Engineer: The target is a bacterial TfoX N-terminal domain-containing protein: MADFEILFNSITNKLSSENENVEAGKMMSSPGITYKGKVFSFYYNDKMVFRLGREFDIEKTGVSEFELLNPFKNKPPMKDWFVVSGMYQSKWEMLALQALNKMQIKLDASK

The starting binder is a nanobody, numbered sequentially along its chain: EVQLVESGGGLVQAGGSLRLSCVASGITLYDYANAWYRQPPGNERDWVAVIQEEETDYADSVKGRFTVSRDNAKNTLYLQMNSLEPEDTATYYCWDMRDDIWGQGTLVTVSS

This is the structural model for those sequences.
Amino acid sequence: MADFEILFNSITNKLSSENENVEAGKMMSSPGITYKGKVFSFYYNDKMVFRLGREFDIEKTGVSEFELLNPFKNKPPMKDWFVVSGMYQSKWEMLALQALNKMQIKLDASK
Amino acid sequence: EVQLVESGGGLVQAGGSLRLSCVASGITLYDYANAWYRQPPGNERDWVAVIQEEETDYADSVKGRFTVSRDNAKNTLYLQMNSLEPEDTATYYCWDMRDDIWGQGTLVTVSS
């Protein structure tokens, strides 16, 4: 069976080679992917996390089980970061591209 | 070096107001979530207010009285505290999601 971290690294390498200003980075202590220095995805504990925005309808991508990222104690989770397990590893690259596209729009429009 | 420094704490009478500041260096605050927490004397640290971009959220005990904001130009997180009560007495800490770091805290004492 494929190692999920190996798949994450493969996605990172592909995105950085095919897209300008995409580089490996970190979120907290986890390996991540950045666009112009801003993290849009990272790997944690056999899961991949994506900044897709609160309006993103992840179920339309075929992902029916997911969590929202919660780095807080005693507070409801964040609504714009989606946590997707390795069960959906075939969707990871597509979700990473969606998160990248959203970050590109956000950062390039703010000029 | 990444650092968060809180200031603006002090002694205030019940019903008063204070504005806390948290200045960041070595990171940019407003790209990710930031929060204010507080630790009352003899109790655990608990969340007070969270901001991510334009969206804010508050603990029930402070909703309507406290306002969290960020100033991008100054790389500074603020907590405006109005209608202060003795129960708001605590050390207030600033937190940054990207690096999972805390400031040193600033003490707020509300006298009755």
């Amino acid at each position: 069976m494929a190692d999920f971290e190996i798949l994450f690294n493969s996605i990172t390498n592909k995105l950085s080679s095919e897209n300008e200003n995409v580089e490996a980075g970190k979120m907290m202590s986890s390996p991540g992917i950045t666009y112009k220095g801003k993290v849009f995805s990272f790997y944690y504990n056999d899961k991949m996390v994506f900044r897709l925005g609160r309006e993103f309808d992840i179920e339309k991508t075929g992902v029916s089980e997911f969590e929202l990222l919660n780095p807080f104690k005693n507070k409801p989770p964040m609504k714009d970061w989606f946590v997707v397990s390795g069960m959906y590893q075939s969707k990871w690259e597509m979700l990473a591209l969606q998160a990248l596209n959203k970050m590109q729009i956000k950062l390039d429009a703010s000029k | 070096e990444v650092q968060l420094v809180e200031s603006g704490g002090g002694l205030v009478q019940a019903g008063g107001s204070l504005r806390l500041s948290c200045v960041a260096s070595g990171i940019t605050l407003y790209d990710y979530a930031n929060a204010w927490y507080r630790q009352p004397p003899g109790n655990e640290r608990d969340w007070v207010a969270v901001i991510q971009e334009e969206e804010t959220d508050y603990a029930d005990s402070v909703k309507g009285r406290f306002t969290v904001s960020r100033d991008n130009a100054k790389n500074t997180l603020y907590l405006q505290m109005n209608s202060l009560e003795p129960e708001d007495t605590a050390t207030y800490y600033c937190w940054d999601m990207r690096d999972d770091i805390w400031g040193q805290g600033t003490l707020v004492t509300v006298s009755s």

How does it sit?

Analyst: Every structure and outcome here is a prediction, with no binding measured. In CDR1, binder Asp31 pairs with target Lys38, and binder Tyr32 lies against target Met27, Val39 and Trp81. CDR2 forms salt bridges with target Arg51, Arg54, Lys75 and Lys106. CDR3 covers target Met27, Met28, Pro71 and Phe72, while the framework reaches target residues 73 to 75. Each step is compared with the reference, the best design so far.

Engineer: Will Y32K in CDR1 and R98D in CDR3 let the binder engage the target more strongly?

Analyst: No, far less strongly, by prediction. Binder Tyr32 and Arg98 both rest on target Met27 and Val39 and hydrogen-bond to the target backbone. The variant has no reliable pose, perhaps because short Asp and charged Lys cover that nonpolar surface poorly.

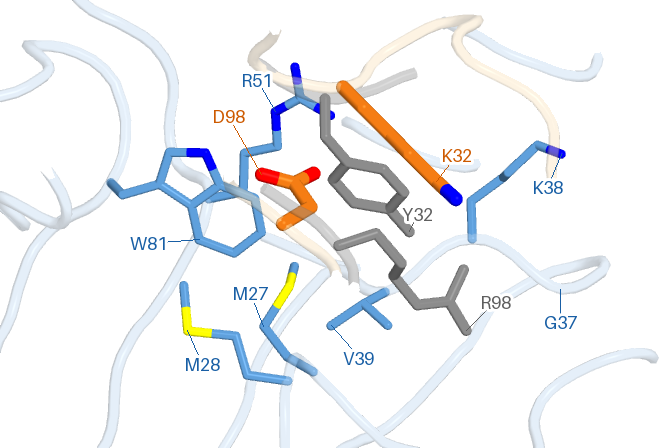
Y32K and R98D overlaid on the reference pose near target Met27 and Val39, with old side chains gray, new ones orange and target residues blue. These views use one predicted model apiece and draw its polar contacts as dashes; a bond that most other predictions lack is treated as absent in the text.

Engineer: Is binding better after Y32H and R98Y, or not?

Analyst: Not. It is predicted to be much worse. Binder His32 turns to target Lys38, giving up Tyr32's nonpolar contacts and backbone bond. Binder Tyr98 gains hydrogen bonds to target Arg51 and Trp81, but Asp31 and Glu44 on the binder lose their salt bridges.

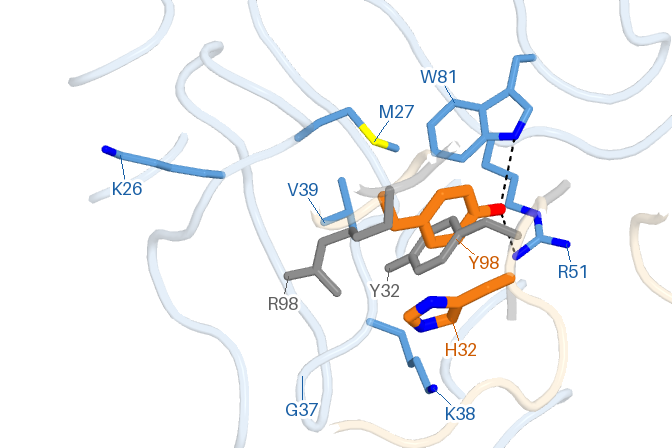
Y32H and R98Y with target Met27, Lys38, Arg51 and Trp81.

Engineer: Would Y32F, with D57L in CDR2, make the binder better?

Analyst: Probably not; it looks far worse, with no dependable pose. Phe lacks the hydroxyl that bonds binder Tyr32 to the backbone of target Val39, and Leu cannot replace binder Asp57's salt bridge to target Lys75. Either loss could matter.

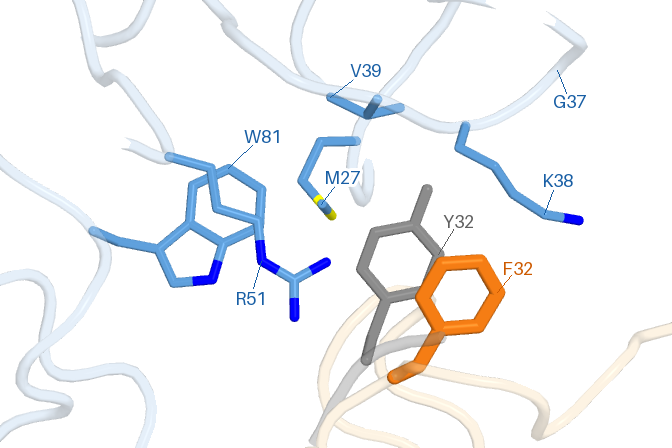
Y32F overlaid on the reference pose near target Val39 and Trp81.

Engineer: After V50T in CDR2 and R98K, does the binder bind more or less avidly?

Analyst: Less avidly, the prediction suggests. Binder Val50 sits against target Phe72 and Lys75, whereas the more polar Thr only grazes Lys75. Binder Lys98 keeps the backbone bonds to target Lys26 and Met28 but loses Arg's packing on Met27 and Val39.

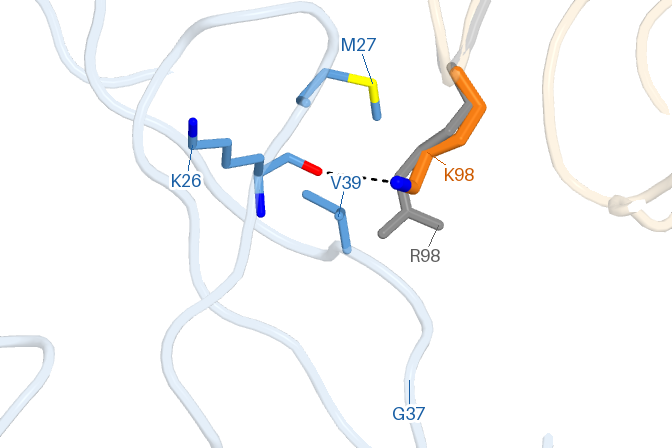
R98K with target Lys26, Met27 and Val39.

Engineer: Does binding get worse or better with D31Y and R98N?

Analyst: Better, most likely, and this becomes the reference. Binder Tyr31 gives up the salt bridge to target Lys38 but still lies along it and now reaches target Leu107. Binder Asn98 retains both backbone bonds and the contact with target Met27, though not Val39. The added nonpolar contact may help, but neither substitution is tested alone.

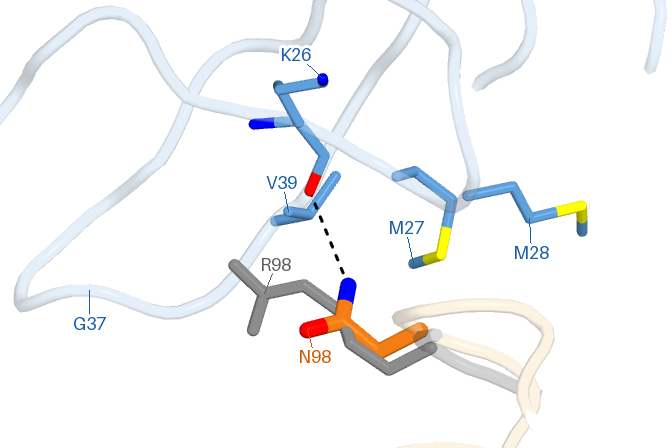
R98N with target Lys26, Met27 and Met28.

Engineer: Will Y31L and V50F strengthen engagement?

Analyst: No, it is predicted to weaken. Binder Leu31 keeps Tyr's contacts and adds target Lys106, while binder Phe50 adds target Met78. However, binder Asp57 loses target Lys75, and binder Trp47 loses its bond to target Asn74. The bulky Phe may be displacing its neighbours.

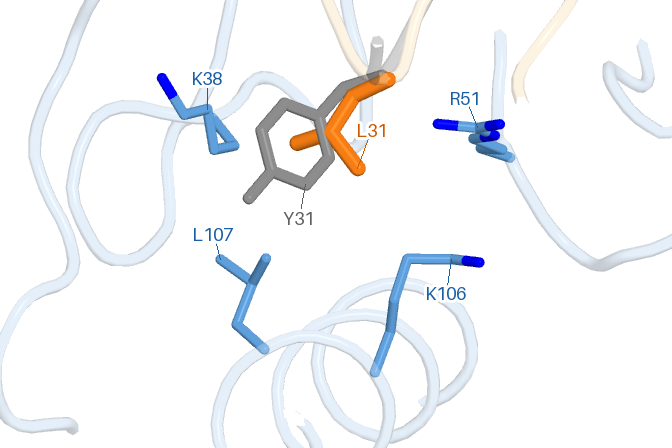
Y31L with target Lys38, Lys106 and Leu107.

Engineer: Is binding better after Y31M and, in CDR2, E55D?

Analyst: No, it is computed to be far worse. Binder Met31 leaves target Lys38 for Met103 and Lys106, still touching Leu107. Binder Asp55, though shorter than Glu, keeps the salt bridge to target Arg54. These modest shifts don't explain so large a drop.

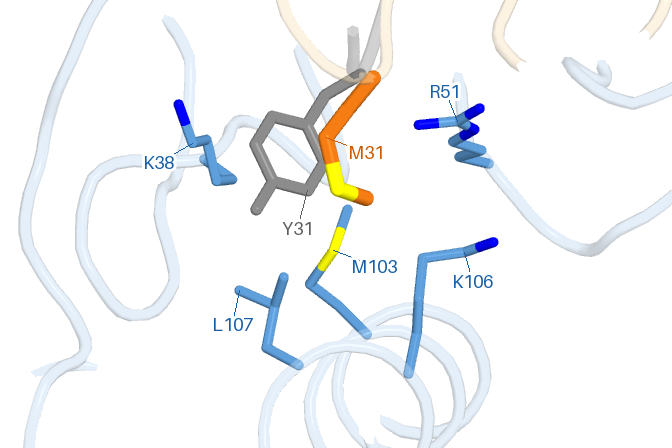
Y31M with target Lys38, Met103, Lys106 and Leu107.

Engineer: Would Q52N and E53W, both in CDR2, improve the binder?

Analyst: Probably not; it looks much worse. Shorter than Gln, binder Asn52 still bonds to target Arg51 and Asp80 but misses Trp81. Binder Trp53 replaces salt bridges to target Arg51 and Lys106 with packing alone, likely a poor trade between two positive charges. Binder Tyr32 also slips off target Val39 and Trp81.

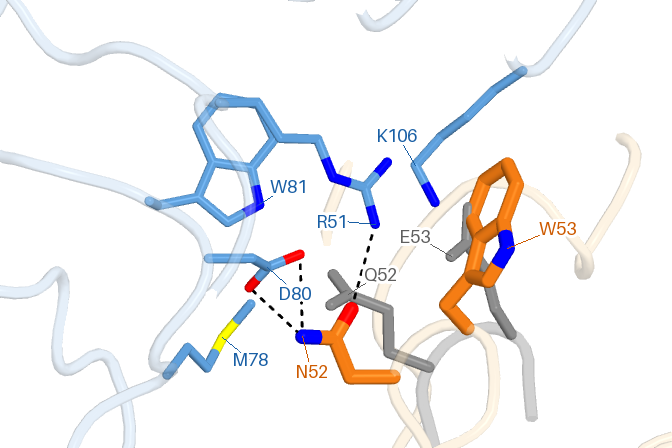
Q52N and E53W with target Arg51, Asp80, Trp81 and Lys106.

Engineer: After E55I, with D99N in CDR3, is binding more or less avid?

Analyst: Less avid, as modelled. Binder Ile55 touches target Arg54 but cannot pair with its charge as Glu does, which may be the cost. Binder position 99 goes from brushing target Met28 to no lasting contact.

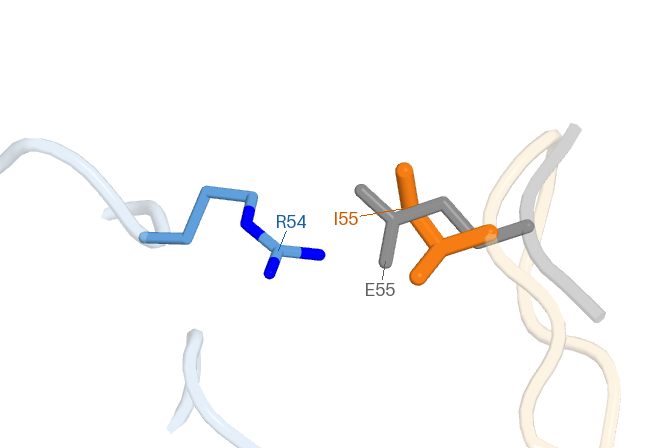
E55I with target Arg54.

Engineer: Does binding get worse or better with E55K and N98G?

Analyst: Far worse, most likely, and no convincing pose emerges. Binder Lys55 would face positive target Arg54 in place of an acid. Gly removes binder Asn98's side chain from target Met27 and may loosen CDR3.

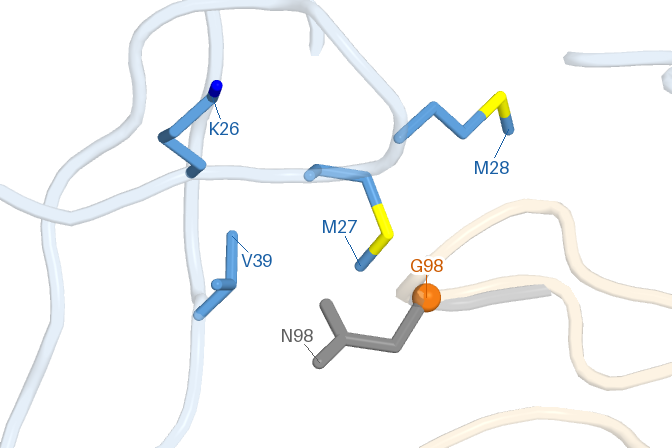
N98G overlaid on the reference pose near target Lys26, Met27 and Met28.

Engineer: Will Y32D and Q52I give stronger engagement?

Analyst: No, far weaker is the prediction, and the pose is uncertain. Asp would put a charge where binder Tyr32's ring meets nonpolar target residues. Ile cannot make binder Gln52's hydrogen bonds to target Arg51, Asp80 and Trp81.

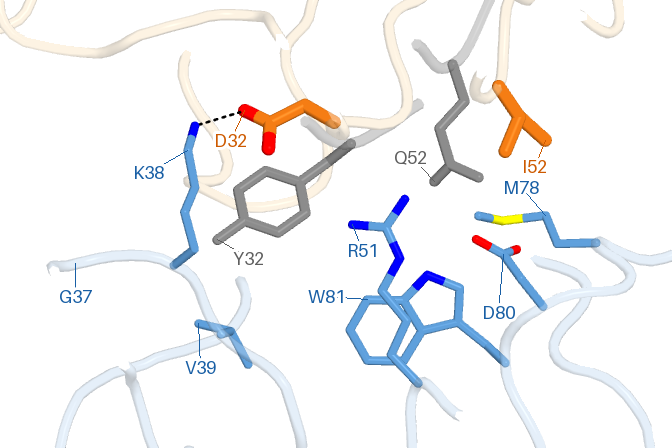
Y32D and Q52I overlaid on the reference pose near target Val39, Asp80 and Trp81.

Engineer: Is binding better after D57E and D99Y, or not?

Analyst: Better, yes, by prediction, so both join the reference. Like Asp, binder Glu57 lies against target Lys75 and pairs with its charge. Binder Tyr99 only skims target Met28, as Asp did. Glu's longer reach might ease the pairing, but the contacts don't explain the gain.

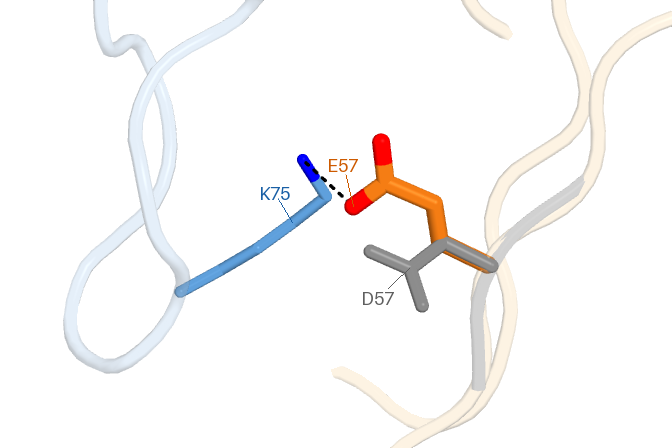
D57E with target Lys75.

Engineer: Would Y31E and N98L make the binder better?

Analyst: Probably not; it looks far worse. Binder Glu31 pairs with target Lys106, but Tyr's packing on Lys38 and Leu107 and its backbone bond to Arg51 are gone. Binder Leu98 matches Asn's contacts with target Met27 and Met28.

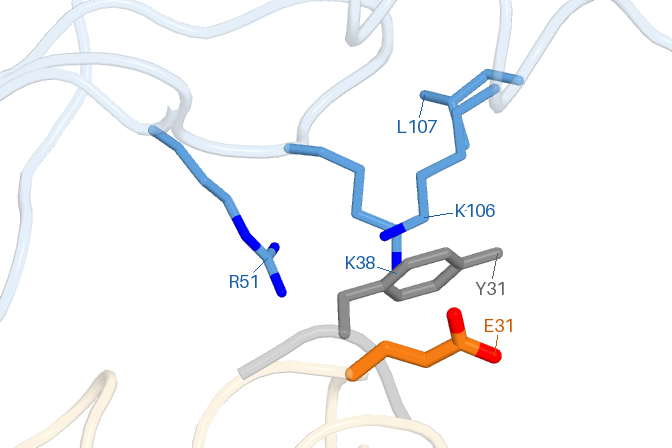
Y31E with target Lys38, Arg51, Lys106 and Leu107.

Engineer: With Y31E and N98M instead, does it bind more or less avidly?

Analyst: Much less avidly, the model suggests. Here binder Glu31 holds target Lys38 and Arg51 as well as Lys106, yet still misses Leu107. Binder Met98 keeps Asn's contacts, while binder Met97 loses target Met28. Glu31 is common to both steps, but so is replacing Asn98, so the cause stays open.

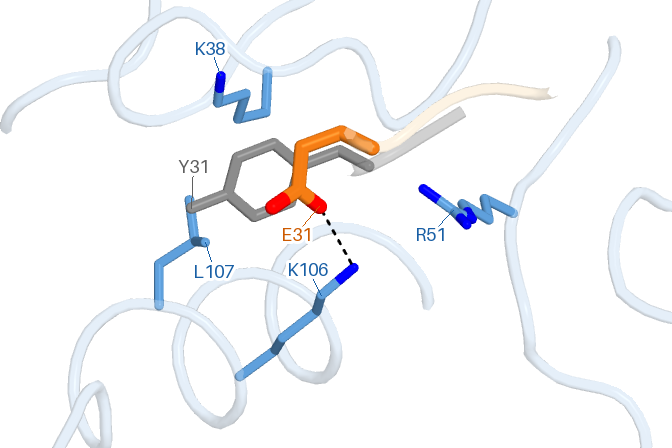
Y31E with target Lys38, Arg51, Lys106 and Leu107.

Engineer: Does binding get worse or better with Y31D and Q52D?

Analyst: Worse, most likely. Binder Asp31 regains its salt bridge to target Lys38 and lets go of Leu107. Binder Asp52 pairs with target Arg51 but loses Gln's bonds to Asp80 and Trp81, and may be repelled by nearby Asp80.

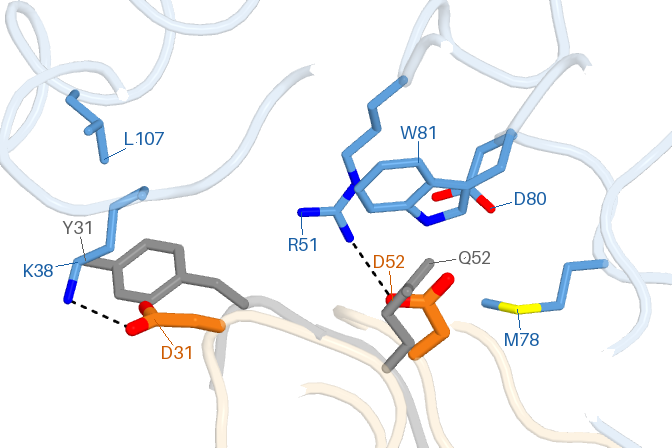
Y31D and Q52D with target Lys38, Arg51, Asp80 and Leu107.

Engineer: Will Y32R and E53P let it engage more strongly?

Analyst: No, it is expected to engage far less strongly, with no trustworthy pose. Arg swaps binder Tyr32's ring for a positive charge near target Lys38. Pro cannot form binder Glu53's salt bridges to target Arg51 and Lys106, and it constrains the backbone.

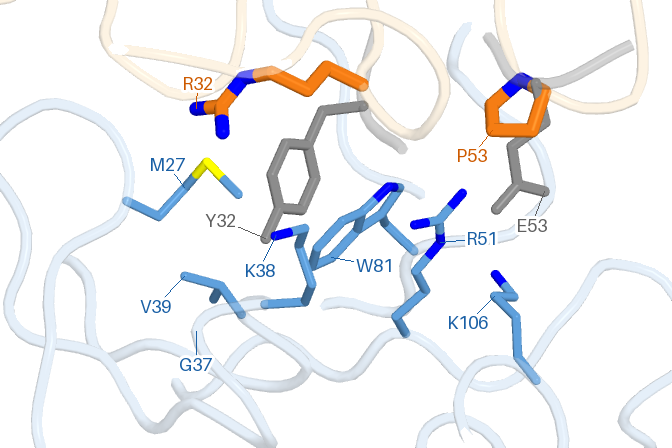
Y32R and E53P overlaid on the reference pose near target Lys38, Arg51 and Lys106.

Engineer: Is binding better after Y32S and E55P?

Analyst: No, the prediction is far worse. Small Ser leaves binder position 32 without any of Tyr's steady contacts, and binder Pro55 touches target Arg54 without a salt bridge. CDR1 appears to shift, with binder Tyr30 meeting target Lys38 and binder Tyr31 losing its bond to target Arg51.

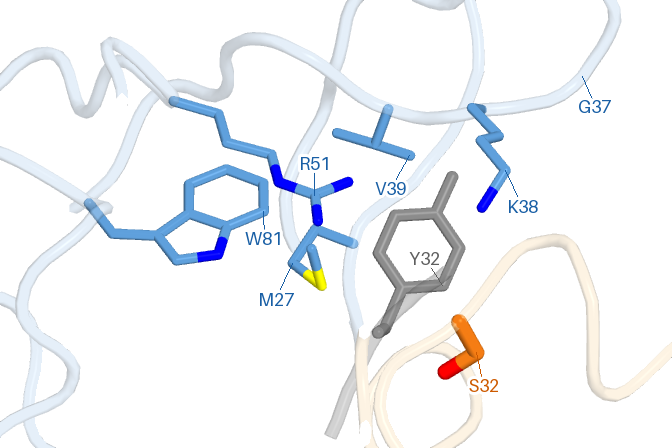
Y32S with target Met27, Lys38, Val39 and Trp81.

Engineer: Which design is best overall?

Analyst: The one carrying D31Y, D57E, R98N and D99Y. It is predicted to bind far better than the start, with a confidently modelled interface: EVQLVESGGGLVQAGGSLRLSCVASGITLYYYANAWYRQPPGNERDWVAVIQEEETEYADSVKGRFTVSRDNAKNTLYLQMNSLEPEDTATYYCWDMNYDIWGQGTLVTVSS

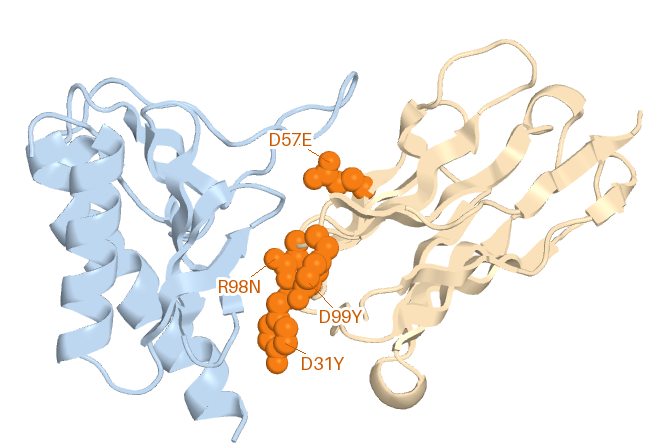
The final complex, with the target pale blue, the binder pale orange and side chains that differ from the start as orange spheres.

Engineer: What does this target want from a binder?

Analyst: The predictions favor nonpolar packing flanked by acids, though paired substitutions make each preference an inference. On the binder, they favor Tyr32 against target Met27, Val39 and Trp81, and Tyr31 spanning target Lys38 and Leu107. Binder Val50 and Trp95 cover target Phe72, and binder Met97 meets the target's methionines. Binder Asn98 holds target Met27 and the Met28 backbone, while Tyr99 has no clear role.

In CDR2, they favor neutral Gln52 bonding to target Asp80 and Trp81, Glu53 facing target Arg51 and Lys106, Glu55 facing target Arg54, and Glu57 facing target Lys75. They argue against replacing binder Tyr32, since every variant doing so fares far worse, and against removing those CDR2 charges or placing an acid at binder position 31 or 52.